Side-chain replacements in a minibinder against a Parcubacteria NUDIX hydrolase

The site on this NUDIX hydrolase from the Parcubacteria group poses a mixed chemical problem. Hydrophobic side chains lie among charged residues and exposed loop backbone, so a binder has to cover greasy surface without leaving polar groups unpartnered. All structures and binding outcomes here come from prediction, and none has been measured.

Target sequence: MSDDIPQFGIKPELGYTERRCVYAIVFDDTDRLLVLKVNGVFHLPGGGIEADEDPETAVMREAEEEAGCEISDLQFLGKANQFFLKSDQCPLNKLGIFYRARLKQIDPSKGIEESHEVCWLTPEDFIRVPSGEFQKWAVKKSLLD

Starting binder sequence: RKRKRFKKGTPAYVFLMRNVVKAVAEALGISESEARSLLESLPEDELNDALNEMAEYHERFYR

Backbone model:
């Protein structure tokens, strides 16, 4: 079997809904990772795939919207599942699709999400700070090349 | 400030309880069976507070 998708979080016993999400792993010239800080938690740029949108289009759109970041040369890195509870609703599985991408240009002032602070972290720092388990996995995987 | 009341047997309750049991077992170095027994012995308001803390953690980390 060519590919097992890692599972993060405890699989819900009584059911869950699923949402496909895309994420970008983008390094600058000093090997620091593009990261968004929101309410003390650190995230890769990304989000849900919109209707009729392919994953590569979605990840480029999310990078622009959240960080004012143009990316190119997308390389599929892998998929991972994250189980969690959103609010007090039914548990949810984020089906994360991760891309490594090349930074073309960035102007954080052009991002439309004002609560998202753009910052640059070494991969080691991203793994240490409050961040989601499946995103830490993706960052570690990106370093194996 | 409003704490949610999670109803026993619902998908949210079962999921949160399972997560709290695991976290307590790891923190105390005990089995999950022992952690569940401790949690089930708590007054219901105290257990509900623990469930709310876990739910808030999930909201912050995964939205």
């Amino acid at each position: 079997m060519s590919d097992d998708i890692p599972q993060f979080g405890i699989k819900p016993e009584l059911g869950y809904t699923e949402r496909r999400c895309v994420y970008a792993i983008v390094f600058d010239d000093t090997d620091r990772l593009l990261v968004l800080k929101v309410n003390g938690v650190f995230h890769l740029p990304g989000g849900g795939i919109e209707a009729d949108e392919d994953p590569e289009t979605a990840v480029m759109r999310e990078a622009e919207e959240e960080a004012g970041c143009e990316i190119s040369d997308l390389q599929f890195l892998g998929k991972a599942n994250q189980f969690f509870l959103k609010s007090d609703q039914c548990p949810l599985n984020k089906l994360g699709i991760f891309y490594r991408a090349r930074l073309k240009q960035i102007d954080p002032s052009k991002g439309i999400e004002e609560s998202h602070e753009v910052c640059w972290l070494t991969p080691e720092d991203f793994i240490r700070v409050p961040s989601g388990e499946f995103q830490k996995w993706a960052v570690k995987k990106s370093l194996l090349d | 400030r409003k704490r949610k009341r999670f109803k026993k047997g619902t998908p949210a309750y079962v999921f949160l309880m399972r997560n709290v049991v695991k976290a307590v077992a790891e923190a105390l170095g005990i089995s999950e069976s022992e952690a569940r027994s401790l949690l089930e012995s708590l007054p219901e308001d105290e257990l509900n507070d623990a469930l709310n803390e876990m739910a808030e953690y999930h909201e912050r980390f995964y939205r």

The 63-residue binder meets the target through its N-terminal loop, first helix and third helix. Each trial makes replacements in the incumbent, the best design so far, which is initially the starting binder.

The first trial is A to N at position 12, in the first helix. With this in place, the binder appears to underperform the incumbent. The asparagine still packs on target L85 and adds a hydrogen bond to the Q89 backbone, but binder F6 loses its contact and binder Y62 loses two hydrogen bonds. The larger side chain may shift the binder's seating.

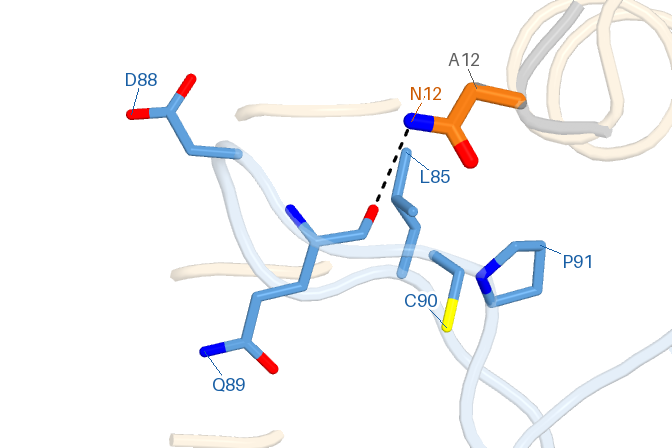
A to N at position 12 near target L85 and Q89, with the old side chain gray, the new one orange and target residues blue. The close-ups each come from a single predicted structure, whose polar contacts are dashed; the description keeps to bonds found in a majority of the models.

Next come Y to W at position 62 and R to Q at position 63, at the end of the third helix. The complex is predicted to form less readily. Tyrosine packs on target Q82, F84, G132 and F134 and hydrogen-bonds to Q82 and the E133 backbone; tryptophan lies instead against L85, K86 and L92, perhaps too bulky for the original spot. The glutamine settles on target V38 and H43, and binder H58 loses its contacts. The two effects cannot be separated.

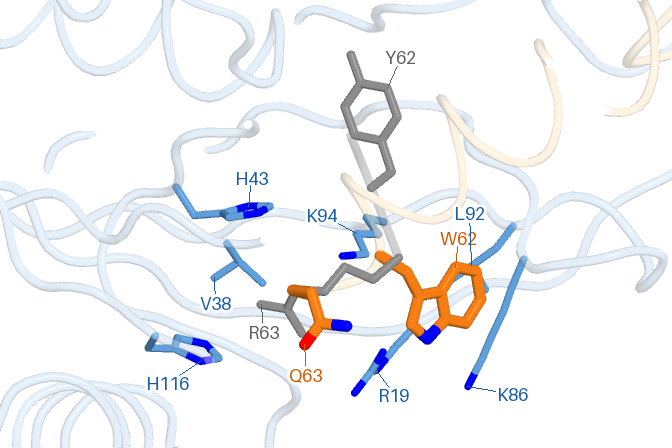
Y to W at position 62 and R to Q at position 63, with target V38, H43, K86 and L92.

From what the model says, H to M at position 58 likely diminishes binding severely. The histidine, in the third helix, packs on target F84 and hydrogen-bonds to the L85 backbone. Methionine has neither a ring nor a side-chain hydrogen-bond donor, which may be why no reliable bound arrangement emerges.

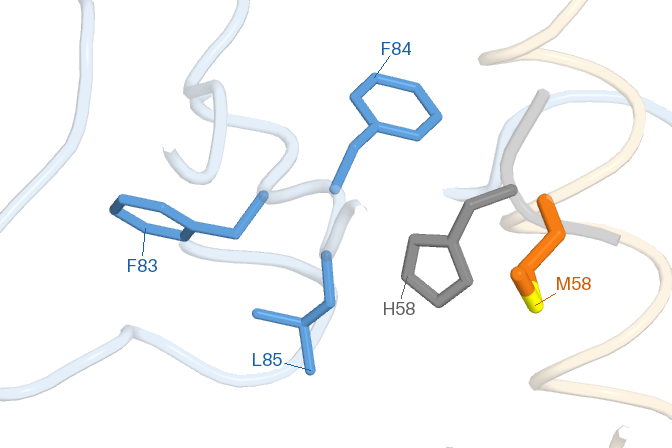
H to M at position 58 beside target F83, F84 and L85.

With E to P at position 59, the modelled interface is far worse than the incumbent's. The glutamate's hydrogen bond to the target S87 backbone is given up, and the binder cannot be placed with confidence. Proline lacks an amide hydrogen and may also distort the helix next to binder H58.

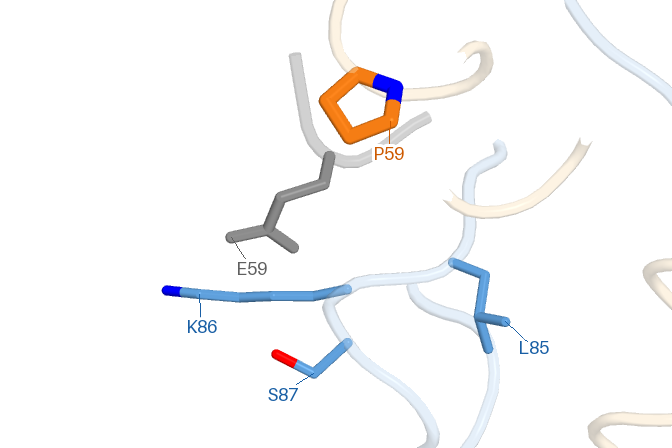
E to P at position 59, laid onto the earlier pose, near target K86 and S87.

With F to T at position 6, the binder appears to match the incumbent, which stays. Phenylalanine in this loop rests on target D88, whereas threonine finds no lasting partner, and binder Y62 sheds some contacts. A ring against a carboxylate probably contributes little.

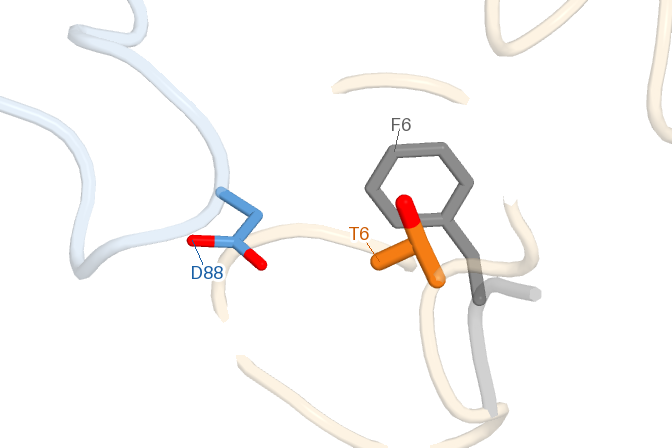
F to T at position 6 near target D88.

After R to K at position 18, in the first helix, the complex is expected to form about as readily. Lysine keeps the packing on target I10 and adds a salt bridge to E13, yet the incumbent stands. An exposed ion pair may barely repay the water it displaces.

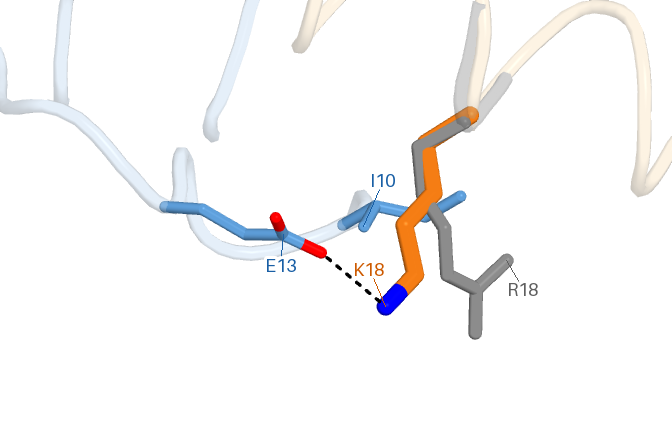
R to K at position 18 with target I10 and E13.

The model suggests that K to Y at position 4 enhances binding. This loop residue trades packing and a salt bridge with target D88 for packing on S87, and binder R60 gains a backbone hydrogen bond to target H43. A ring may cover this loop better than a flexible lysine does. The variant becomes the incumbent.

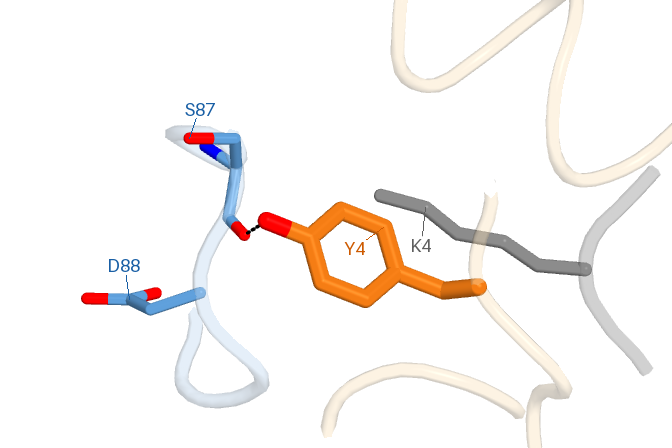
K to Y at position 4 with target S87 and D88.

For F to I at position 6 with F to L at position 61, the predicted interface is far worse. Position 6 only grazes the target before and after. In the third helix, F61 spans target V41, P130 and S131, while leucine reaches only S131, and binder R60 loses a hydrogen bond to the target N39 backbone. Since position 6 tolerated threonine, position 61 is the likelier cause, though it is not isolated.

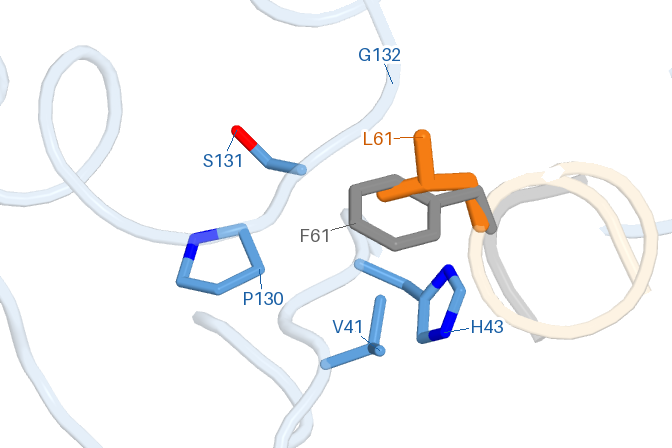
F to L at position 61 near target V41, P130 and S131.

With R to Q at position 18 and R to E at position 63, the binder appears to outbind the incumbent. Glutamine retains target I10, packs on E13 and hydrogen-bonds to the K11 and E13 backbone. The terminal residue gives up contacts with target H43, K94 and H116 for packing and a salt bridge with K86. Both fits make chemical sense, and neither can claim the gain alone. Both replacements join Y4 in the new incumbent.

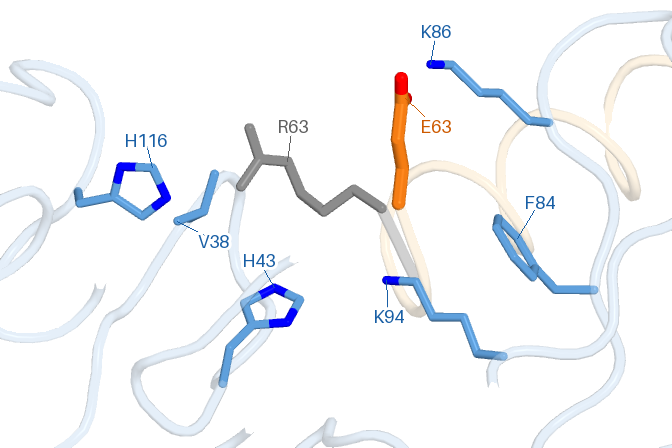
R to E at position 63 with target H43, K86, K94 and H116.

If the binder takes F to M at position 15 and Y to Q at position 62, the complex is predicted to form far less readily. F15, in the first helix, packs on target P12, F83, F84, L85 and P91, while Y62 sits by target F84 and F134. Without these rings no dependable complex is found, plausibly because flexible chains cannot fill their places. Either replacement could be responsible.

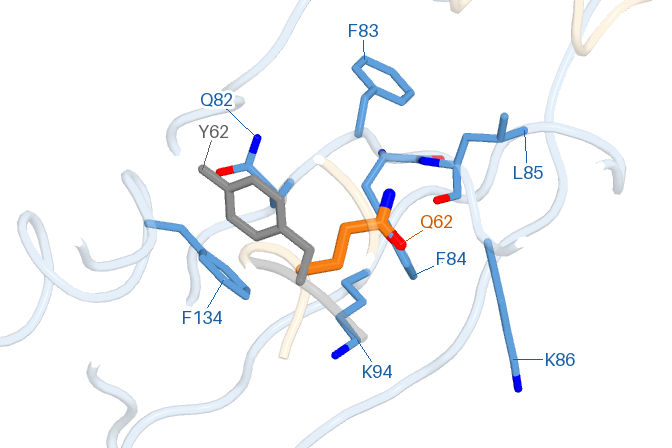
Y to Q at position 62, laid onto the earlier pose, near target Q82, F84 and F134.

According to the model, F to V at position 61 with Y to G at position 62 sharply diminishes binding. Valine touches target V41, F84 and S131 but misses P130. Glycine keeps only the backbone hydrogen bond to target K94, and binder H58 loses its contacts too. Removing two adjacent rings probably leaves much of the patch uncovered.

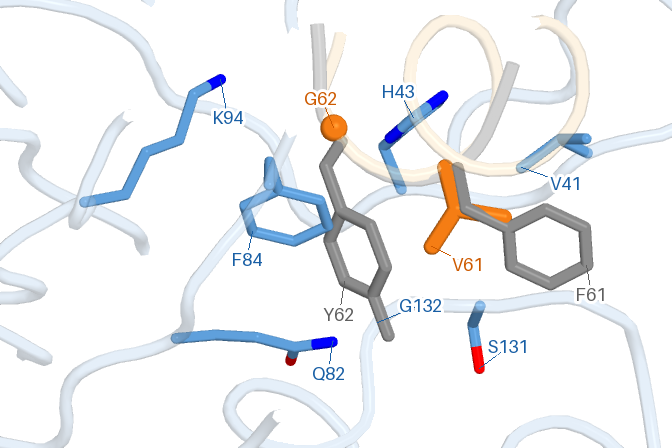
F to V at position 61 and Y to G at position 62, with target V41, Q82, F84 and K94.

The predicted interface for Y to F at position 4 is about equal to the incumbent's. In the current model, tyrosine packs on target S87 and D88 and hydrogen-bonds to S87. Phenylalanine keeps just the packing, suggesting that the ring matters more than the hydroxyl. Y4 stays.

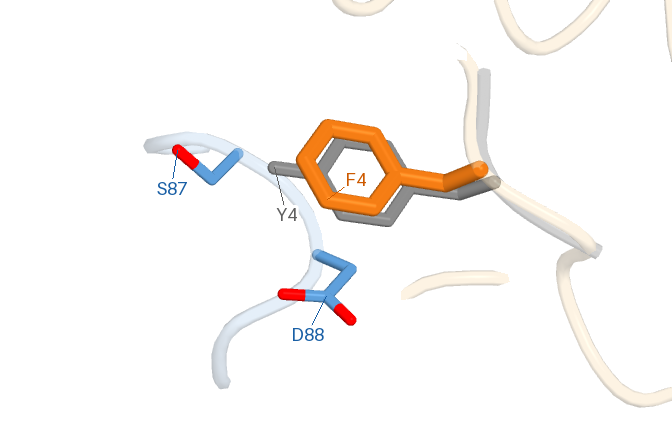
Y to F at position 4 with target S87 and D88.

With H to Y at position 58 and E to R at position 63, the binder is predicted to fall behind the incumbent. Tyrosine keeps target F84 but drops the L85 backbone hydrogen bond. Arginine leaves target K86 for a network that includes H43, H116 and a salt bridge to E66. These new contacts evidently do not offset the losses, though the blame cannot be divided.

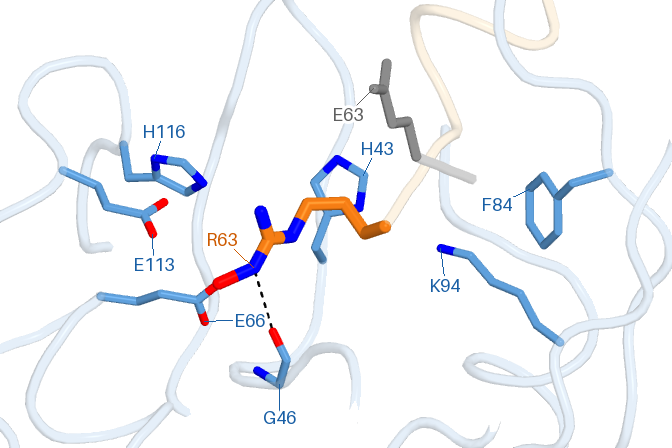
E to R at position 63 with target H43, E66, K94 and H116.

After L to F at position 51 and F to E at position 61, the complex is expected to form less readily. Neither residue at 51, in the third helix, keeps hold of the target. Glutamate at 61 retains only target V41, and binder Y62 loses its packing on target F134 and its hydrogen bond to Q82. A charge on this largely nonpolar patch is the more plausible culprit.

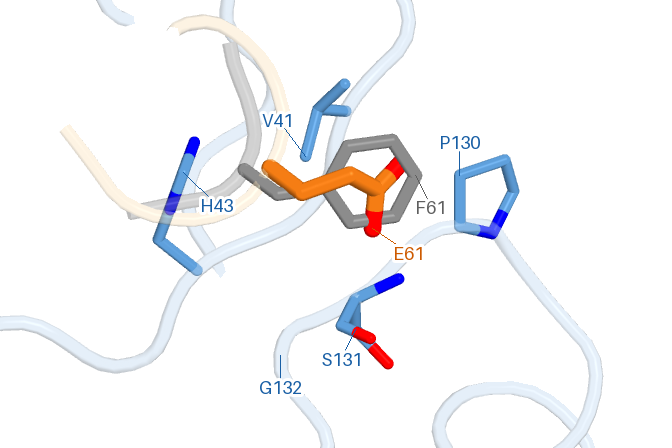
F to E at position 61 near target V41, P130 and S131.

From what the model says, F to I at position 61 likely weakens binding. Isoleucine holds target V41 and P130 but misses S131, and binder R60 again loses its hydrogen bond to target N39. This single replacement suggests that hydrophobicity is insufficient without the breadth of the ring.

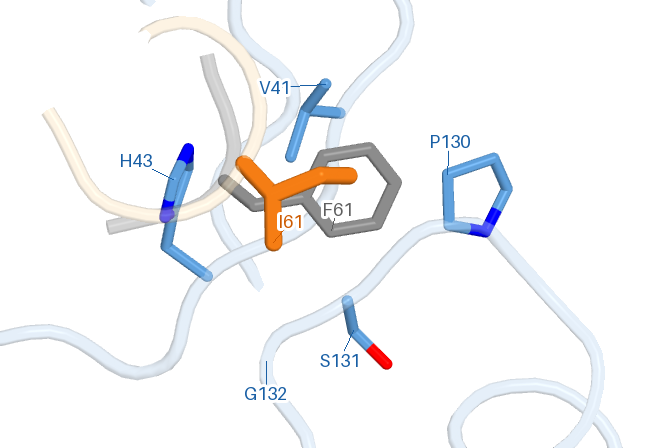
F to I at position 61 near target V41, P130 and S131.

For F to K at position 15 with E to Q at position 63, the computed interface is far worse. No credible placement survives. Lysine would bring a charge into the hydrophobic cluster around target F83 and L85, while glutamine cannot form the salt bridge to K86. The former seems the greater insult, but the pair leaves this unproven.

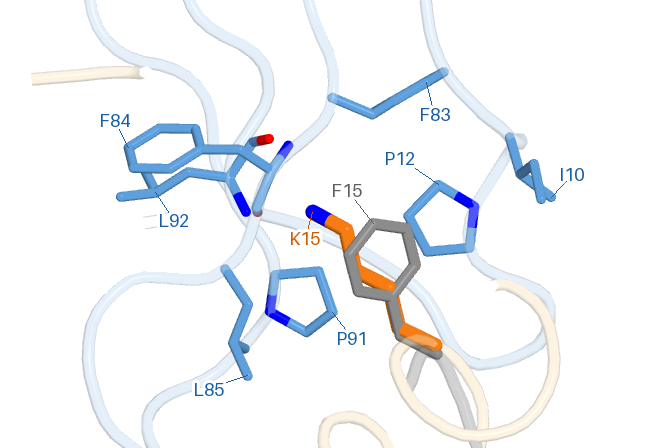
F to K at position 15, laid onto the earlier pose, among target P12, F83, L85 and P91.

With F to V at position 15 and F to S at position 61, the binder appears to underperform the incumbent badly. Small side chains replace the rings that cover target F83 and L85 on one side and V41 and P130 on the other. The model finds no convincing complex, consistent with lost packing at either or both.

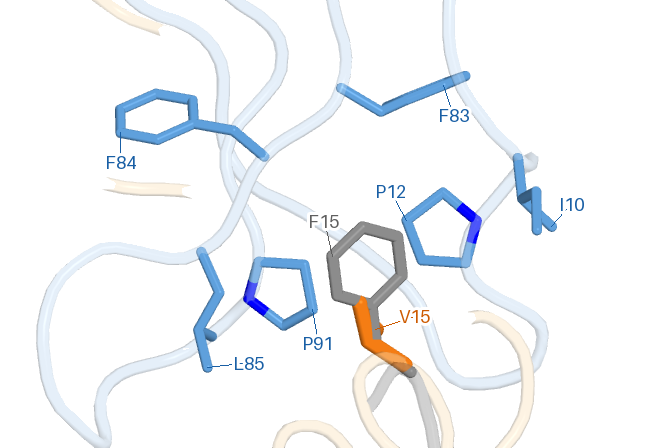
F to V at position 15, laid onto the earlier pose, among target P12, F83, L85 and P91.

If the binder undergoes P to F at position 11, in the first helix, the complex is predicted to form less readily. Proline touches only target L14, and phenylalanine adds G15, C90 and P91. However, binder F15 and H58 both lose target F84, so the extra bulk may displace more valuable contacts.

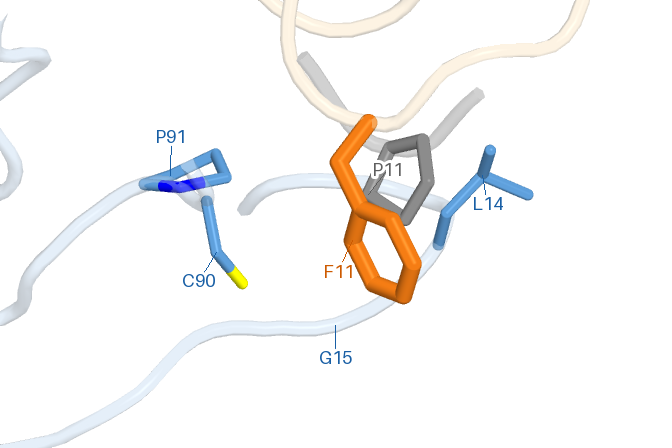
P to F at position 11 with target L14, G15, C90 and P91.

The model indicates that H to M at position 58 with F to H at position 61 greatly diminishes binding. The binder has no trustworthy position on the target. Methionine at 58, unable to donate the hydrogen bond to target L85, already had this effect alone, so little can be learned about a polar ring against target V41 and P130.

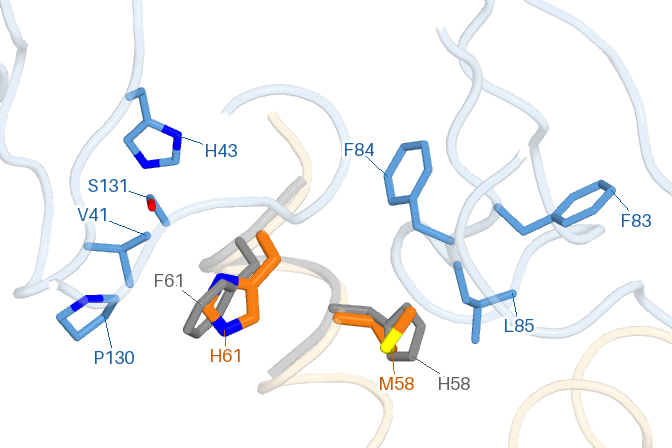
H to M at position 58 and F to H at position 61, laid onto the earlier pose, near target V41, F84, L85 and P130.

The best design overall carries K to Y at position 4, R to Q at position 18 and R to E at position 63. It is predicted to bind far better than the starting binder, with a confidently modelled interface.

Final binder sequence: RKRYRFKKGTPAYVFLMQNVVKAVAEALGISESEARSLLESLPEDELNDALNEMAEYHERFYE

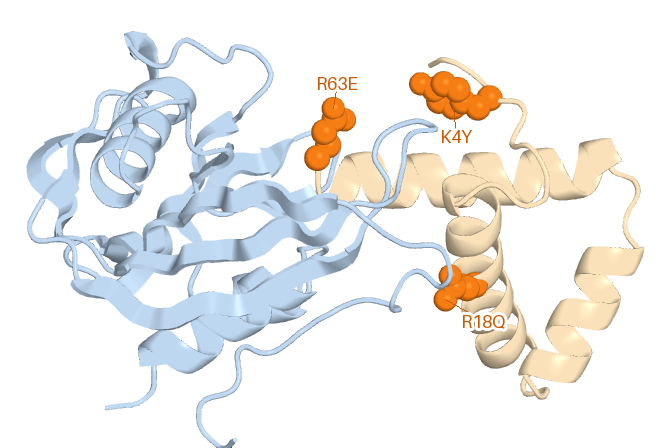
The final complex, with the target pale blue, the binder pale orange and the side chains that differ from the start as orange spheres.

The predictions favor a binder built around rings: phenylalanine at 15 in the cluster around target F83 and L85, histidine at 58 packing on F84 and bonding to the L85 backbone, phenylalanine at 61 across V41, P130 and S131, and tyrosine at 62 by Q82 and F134. Positions 58 and 61 are supported by single replacements, while 15 and 62 were only changed alongside others. At the edges, the predictions favor an aromatic residue at 4 and, as a pair, glutamine at 18 for the target's K11 and E13 backbone with glutamate at 63 for K86. Position 6 seems tolerant. They argue against shrinking or charging the central rings, adding bulk at 11 or 12, putting proline at 59, and gaining a peripheral contact at the expense of the central ones.